Scientist: The target is the YCII-related domain-containing protein from Smittium culicis.

Target sequence: MENSSQSVLANDKFYHVTIKDYTDSECIDRRMKVREPHLKELNMLIEKKTIVFAGALIGKSSSSNTNIMVGSAIVVRADNEANARKILENDQFAKNDVWDMSTFEISEIKPVLN

Starting minibinder: SIERYYELFRYAKENVESLEGEAKIEFLKEVIEIFEEELEGDSLSFDDEAILYAMLDQVKEMLEEAESQ

Structure prediction before any mutation:
Amino acid sequence: MENSSQSVLANDKFYHVTIKDYTDSECIDRRMKVREPHLKELNMLIEKKTIVFAGALIGKSSSSNTNIMVGSAIVVRADNEANARKILENDQFAKNDVWDMSTFEISEIKPVLN
Amino acid sequence: SIERYYELFRYAKENVESLEGEAKIEFLKEVIEIFEEELEGDSLSFDDEAILYAMLDQVKEMLEEAESQ
């Protein structure tokens, strides 16, 4: 991907991904351990327009009935589904069991907003 | 900073077993108040807010268990 950014982007598609977090009591500790490198990498991907949307999935705690973040929704720009998956599999949250990658769901989307 | 709230959360997790009865309940309620007051503001990033909500949920579970004793 050297000096051909426009030709690469000409074939790029958008993929909507959802991923749930692990729910064990130690997940917070794993998240805190990798918080800084995860945020740095995420910001780089947003700056490069590889990630064009990131947001929290909101659910209810089964024990306290409190609204909590249960995962992430992410839109990835990539030329195919396999590459979109690989980008997210390389995230610190995937590598350190913050994201439960067995819950990974992906769909190609076409944006309707500019 | 989220690190300060994480330190309090870890302190609560590691020390709740040394308290019993009303002392345990009062301690957990105080931690919850601290977390909820921060969440009412707008000072945290989105990711840090998510972490604080997760910690709050676990402390609320500890309180619920303590109150059922």
């Amino acid at each position: 991907m050297e000096n051909s950014s426009q030709s690469v982007l000409a074939n790029d598609k958008f993929y909507h991904v959802t991923i749930k977090d692990y729910t064990d009591s130690e997940c917070i500790d794993r998240r805190m351990k990798v918080r800084e490198p995860h945020l740095k990498e995420l910001n780089m991907l947003i700056e490069k327009k590889t990630i064009v949307f990131a947001g929290a999935l909101i659910g209810k705690s089964s024990s306290s009935n409190t609204n909590i973040m249960v995962g992430s929704a992410i839109v990835v720009r990539a030329d195919n589904e396999a590459n979109a998956r690989k980008i997210l599999e390389n995230d610190q949250f995937a590598k350190n069991d913050v994201w439960d990658m067995s819950t990974f769901e992906i769909s190609e989307i076409k944006p309707v907003l500019n | 900073s989220i690190e300060r709230y994480y330190e309090l959360f870890r302190y609560a997790k590691e020390n709740v077993e040394s308290l019993e009865g009303e002392a345990k309940i009062e301690f957990l309620k105080e931690v919850i108040e601290i977390f909820e007051e921060e969440l009412e503001g707008d000072s945290l990033s989105f990711d840090d807010e998510a972490i604080l909500y997760a910690m709050l949920d676990q402390v609320k579970e500890m309180l619920e268990e303590a109150e059922s004793q």

Colleague: All structures and outcomes here are computed, with each effect inferred by comparing predicted interfaces rather than measured.

Scientist: Is there any binding benefit from swapping the binder's Tyr6 to His, Lys13 to Ser, Asp57 to Ser and Glu61 to Gln?

Colleague: None, they're a large predicted liability. His6 keeps a hydrogen bond to the target's Asp29 but loses its Ile28. Ser13 gives up the salt bridge to that aspartate, and Ser57 and Gln61 drop hydrogen bonds to target serines. The start remains the working design.

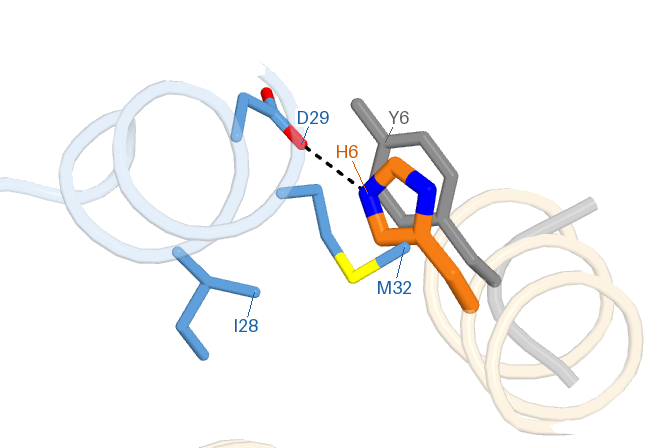
Tyr6 to His near the target's Ile28, Asp29 and Met32, with the old side chain gray, the new one orange and target residues blue. The close-ups each come from a single predicted structure, whose polar contacts are dashed; the description keeps to bonds found in a majority of the models.

Scientist: Which way does binding move with Glu3 to Asp, Asp48 to Lys and Ala50 to Val?

Colleague: Upward in the prediction, so this becomes the working design. The salt bridge to the target's Arg35 passes from binder positions 3 and 48 to Asp47. Asp3 may ease repulsion from the target's Glu36, and Val50 offers its Met69 more hydrophobic surface, but no swap is isolated.

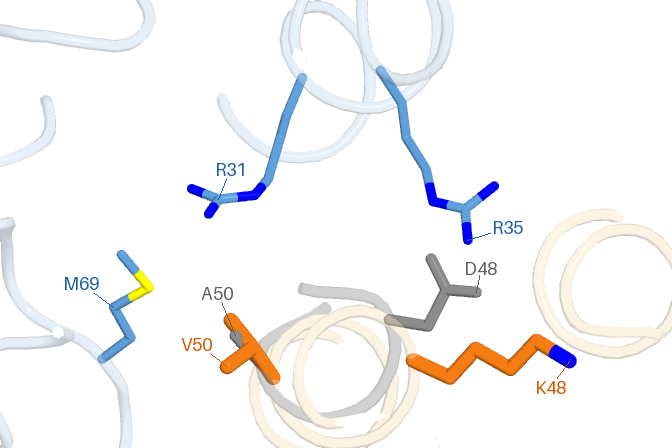
Ala50 to Val and Asp48 to Lys, with the target's Arg31, Arg35 and Met69.

Scientist: With Arg10 to Ala, Tyr53 to Glu and Glu61 to Trp, is binding more or less avid?

Colleague: Far less avid, by prediction. No reliable bound arrangement emerges, so I can only say what the old residues did: Arg10 paired with the target's Asp29, Tyr53 lay against its Thr66, and Glu61 hydrogen-bonded to its Ser63.

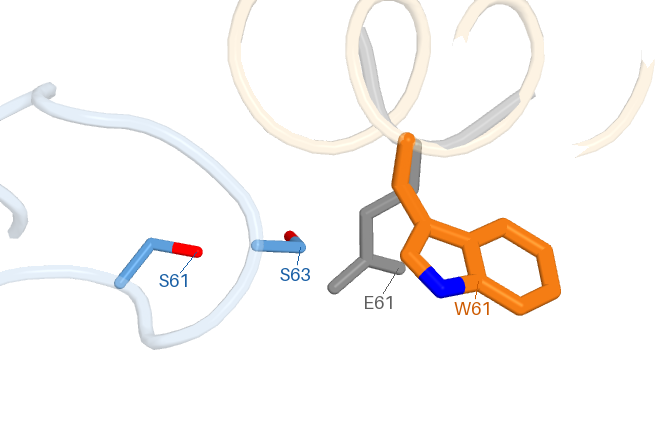
Glu61 to Trp, overlaid on the earlier design's pose, near the target's Ser61 and Ser63.

Scientist: Do Asp3 to Glu, Arg10 to Met, Ala54 to Asp and Glu64 to Arg enhance affinity?

Colleague: No, predicted affinity is greatly diminished. Arg64 gains hydrogen bonds to the target's Ser63, but Met10 cannot salt-bridge its Asp29. Glu3 regains the target's Arg35 while crowding the like-charged Glu36, and Asp54 presses a charge against its hydrophobic Ile28, which is probably costly.

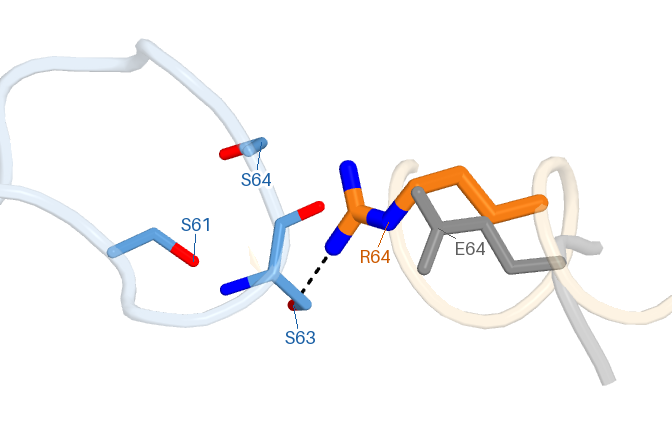
Glu64 to Arg beside the target's Ser61, Ser63 and Ser64.

Scientist: Do Asp3 to Tyr, Asp47 to Glu, Glu61 to Lys and Glu64 to Ala sacrifice binding strength?

Colleague: No, predicted strength improves, and all four enter the working design. Asp3 only grazed the target's Met32, whereas Tyr3 rests on it and hydrogen-bonds to its Arg35 and Glu36. Glu47 maintains the bridge to that arginine. Lys61 touches the target's Ser63 without the former hydrogen bond, and Ala64 makes no lasting contact.

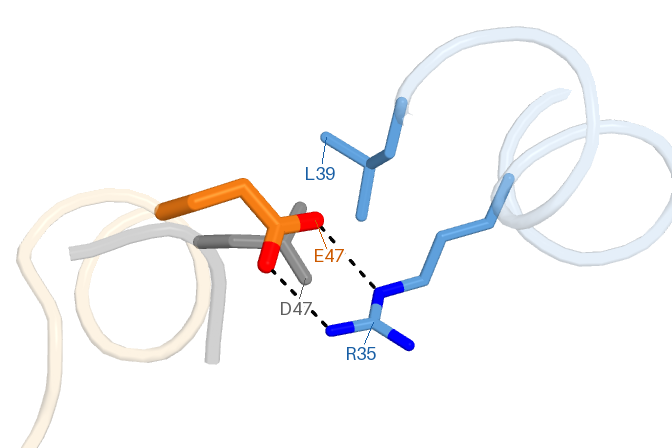
Asp47 to Glu with the target's Arg35 and Leu39.

Scientist: Do Ile2 to Val, Lys13 to Gln, Lys48 to Tyr and Ala54 to Ser undermine the working design?

Colleague: Yes, severely, in the model. Lys13 bridged the target's Glu26 and Asp29 and bonded to its Ser25 backbone; neutral Gln13 does none of this. Ser54 also puts a polar group against the target's Ile28. Either may outweigh Val2's closer contact, and Tyr48 holds nothing.

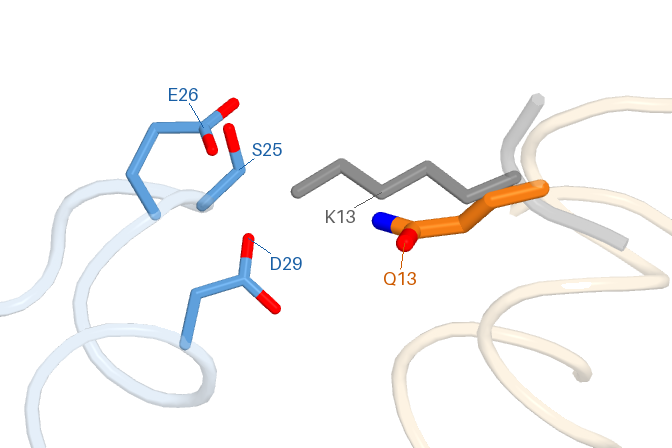
Lys13 to Gln near the target's Ser25, Glu26 and Asp29.

Scientist: Any benefit from Tyr3 to Phe with Tyr53 to Met?

Colleague: None, the pair is a predicted liability. Phe3 still covers the target's Met32, but without a hydroxyl it loses the bonds to Arg35 and Glu36 on that helix. Position 53 only brushes the target before and after, so the hydroxyl is the likelier explanation.

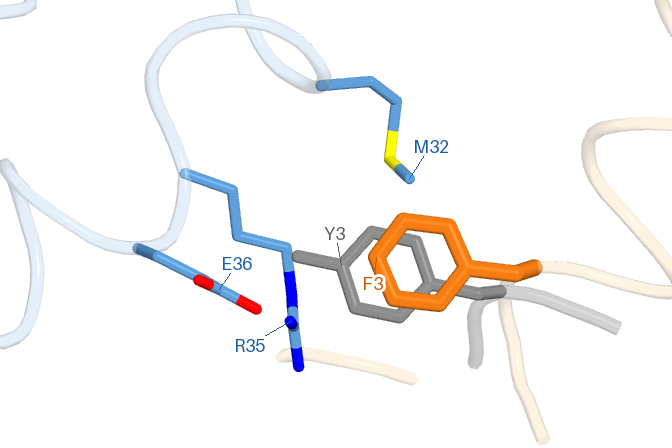
Tyr3 to Phe with the target's Met32, Arg35 and Glu36.

Scientist: Where does binding go with Tyr3 to Phe, Arg10 to Val and Met55 to Leu?

Colleague: Steeply downward, as modelled. The hydroxyl's bonds vanish again, Val10 loses the target's Asp29, and the binder's Lys13 releases the target's Ser25 and Glu26. Leu55 sits closer against the target's Ile28, apparently without compensating.

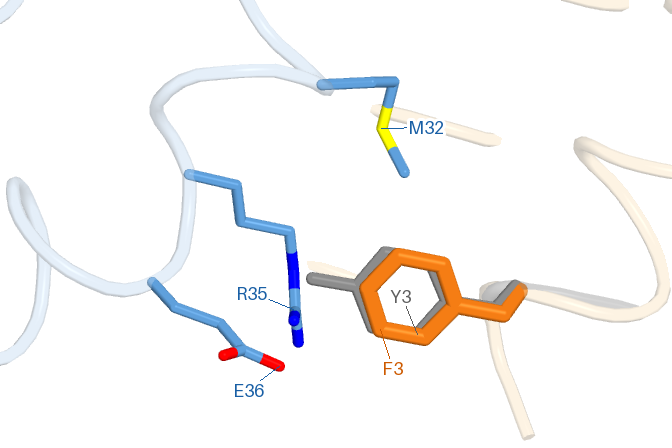
Tyr3 to Phe beside the target's Met32, Arg35 and Glu36.

Scientist: Does the candidate with Tyr6 to Arg and Tyr53 to Arg bind more or less avidly?

Colleague: Much less avidly, the prediction says. Arg6 turns a hydrogen bond with the target's Asp29 into a salt bridge, while Arg53 stays peripheral. But the binder's Tyr3 loses its hydrogen bonds and Glu47 leaves the target's Leu39, suggesting a disturbed fit.

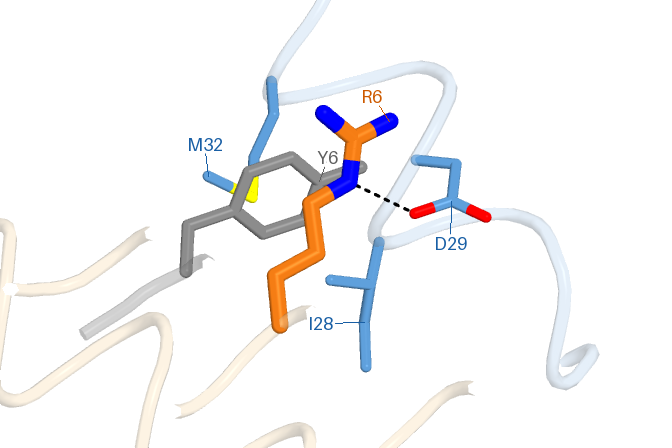
Tyr6 to Arg near the target's Ile28, Asp29 and Met32.

Scientist: Is affinity enhanced by Phe9 to His and Ile51 to Glu?

Colleague: No, computed affinity falls sharply. His9 largely loses the target's Ile28. Glu51 bridges the target's Arg31 and Arg35, but the binder's Tyr3 and Glu47 lose their bonds to the latter. It seems to compete for an already occupied partner while bringing charge against the target's Met32.

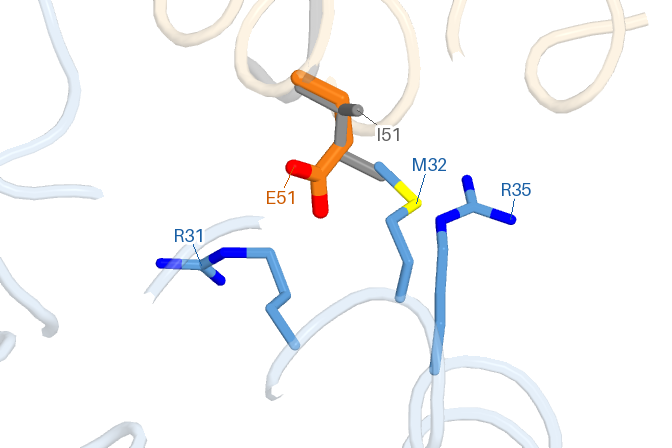
Ile51 to Glu among the target's Arg31, Met32 and Arg35.

Scientist: Is strength sacrificed with Tyr3 to His, Tyr6 to Asn, Val50 to Leu and Lys61 to Ser?

Colleague: Yes, a great deal of predicted strength. The shorter His3 and Asn6 lose the tyrosines' hydrogen bonds to the target, and Ser61 hardly reaches it. Leu50 still meets the target's Met69, but the binder's Phe46 leaves the target's Ala56, perhaps through crowding.

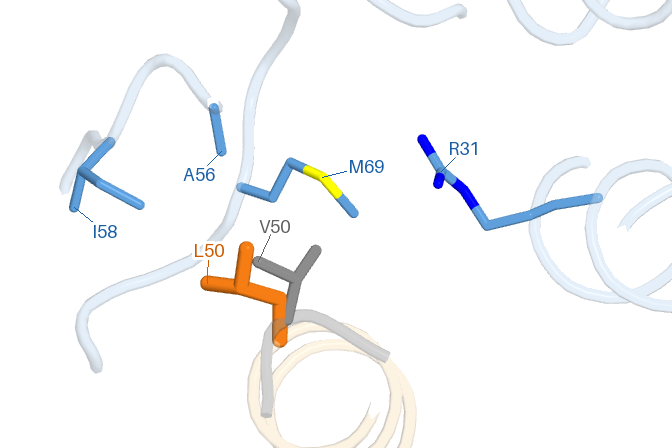
Val50 to Leu with the target's Arg31, Ala56, Ile58 and Met69.

Scientist: Do Tyr53 to Asp and Asp57 to Glu undermine what the working design does well?

Colleague: Yes, modelled binding weakens. Asp53 loses the tyrosine's light contacts. Glu57 keeps hydrogen bonds to the target's Ser61 and Ser64 and adds its Ser63, but leaves its Thr66, while the binder's Lys60 slips off the target. The contacts don't settle which swap is responsible.

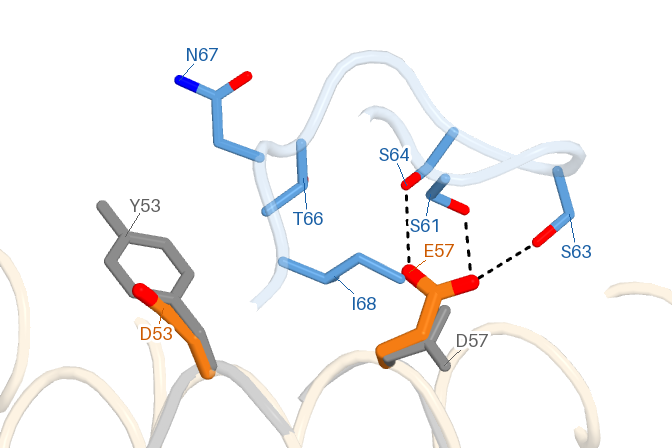
Asp57 to Glu and Tyr53 to Asp along the target's Ser61, Ser63, Ser64, Thr66, Asn67 and Ile68.

Scientist: Any binding benefit from Lys13 to Arg and Gln58 to Leu?

Colleague: Yes, a predicted benefit, and both join the working design. Leu58 touches the target's Ser25 and Ile28 as glutamine did, and may suit the isoleucine better. Arg13 keeps only the bridge to the target's Asp29, which the binder's Arg10 releases, so polar contacts don't explain the gain.

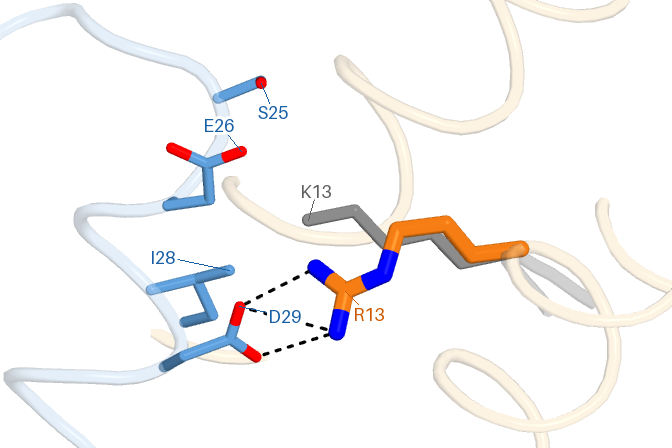
Lys13 to Arg near the target's Ser25, Glu26, Ile28 and Asp29.

Scientist: In which direction do Tyr6 to Ser, Lys48 to Gln and Tyr53 to Leu take binding?

Colleague: Far downward, by prediction. Little Ser6 loses the bond to the target's Asp29 and scarcely reaches its Met32. Leu53 gives up the target's Thr66, and position 48 stays marginal. Losing both rings probably leaves the surfaces poorly matched.

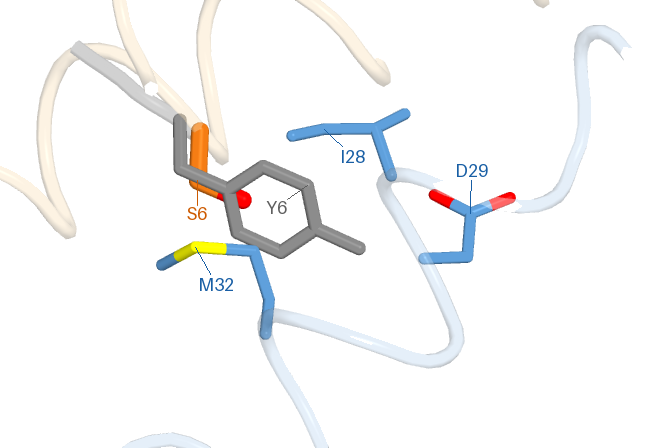
Tyr6 to Ser with the target's Ile28, Asp29 and Met32.

Scientist: More or less avid with Ile2 to Tyr, Tyr6 to Arg, Phe46 to Met and Ile51 to Thr?

Colleague: Predicted binding is far less avid, with no dependable placement to inspect. Tyr6 and Ile51 had covered the target's Met32, and Phe46 its Ala56, so disrupted hydrophobic packing is plausible but uncertain.

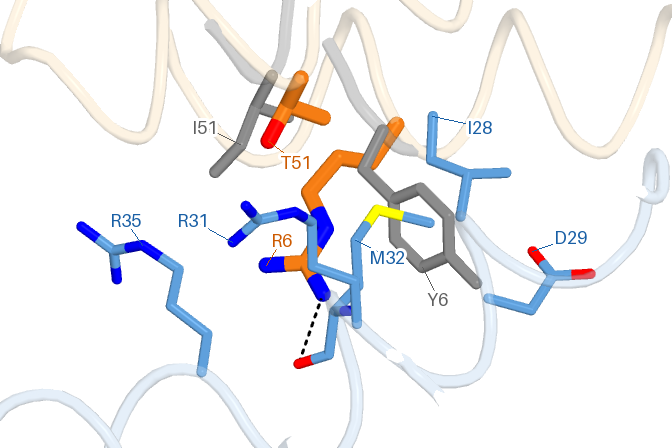
Tyr6 to Arg and Ile51 to Thr near the target's Ile28, Asp29, Arg31, Met32 and Arg35.

Scientist: Do Tyr6 to Leu, Tyr53 to Leu and Leu56 to Thr give enhanced affinity?

Colleague: No, expected affinity is much diminished. Leu6 contacts the target's Ile28 and Met32 but cannot hydrogen-bond to its Asp29, and the binder's Tyr3 loses its bonds too. Leu53 and Thr56 hardly engage. Hydrophobicity alone seems insufficient at position 6.

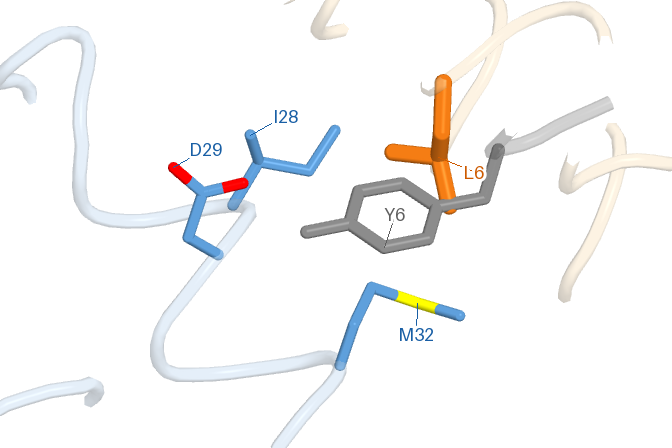
Tyr6 to Leu beside the target's Ile28, Asp29 and Met32.

Scientist: Do Ile2 to Val, Ile51 to Pro and Asp57 to Glu sacrifice strength?

Colleague: Yes, predicted strength drops. Val2 moves closer to the target's Met32, but Pro51 only skims it and may distort the binder's third helix. Glu57 loses the target's Ser64, and the binder's Tyr3 and Glu47 lose their side-chain bonds to the target's Arg35.

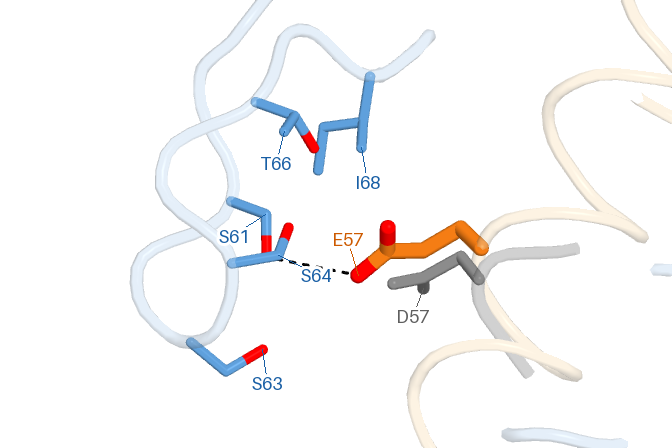
Asp57 to Glu with the target's Ser61, Ser63, Ser64, Thr66 and Ile68.

Scientist: Which design is best overall?

Colleague: The working design that gained Arg13 and Leu58. Its interface is confidently modelled, and its predicted binding is far better than the start's.

Final sequence: SIYRYYELFRYARENVESLEGEAKIEFLKEVIEIFEEELEGDSLSFEKEVILYAMLDLVKKMLAEAESQ

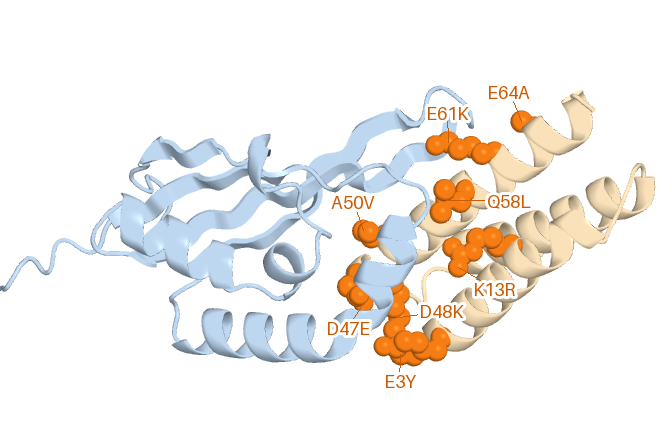
The final complex, with the target pale blue, the binder pale orange and side chains differing from the start as orange spheres.

Scientist: What does this target want from a binder?

Colleague: On the binder's first helix, the predictions favor tyrosines at 3 and 6, whose rings cover the target's Met32 while their hydroxyls reach its Arg35, Glu36 and Asp29. They also favor a positive residue at 13 for that aspartate, and Phe9 against the target's Ile28.

On the third helix, they favor hydrophobic side chains: Phe46 on the target's Ala56, Val50 on its Met69, Ile51 on its Met32, and Met55 and Leu58 on its Ile28. An acid at 47 pairs with the target's Arg35, Asp57 bonds to its Ser61 and Ser64, and Tyr53 rests on its Thr66.

They disfavor replacing those tyrosines, neutralizing position 13, and putting polar groups at 9, 51 or 54. New salt bridges look unhelpful when they displace established bonds. Since swaps always come in groups, each individual preference remains an inference.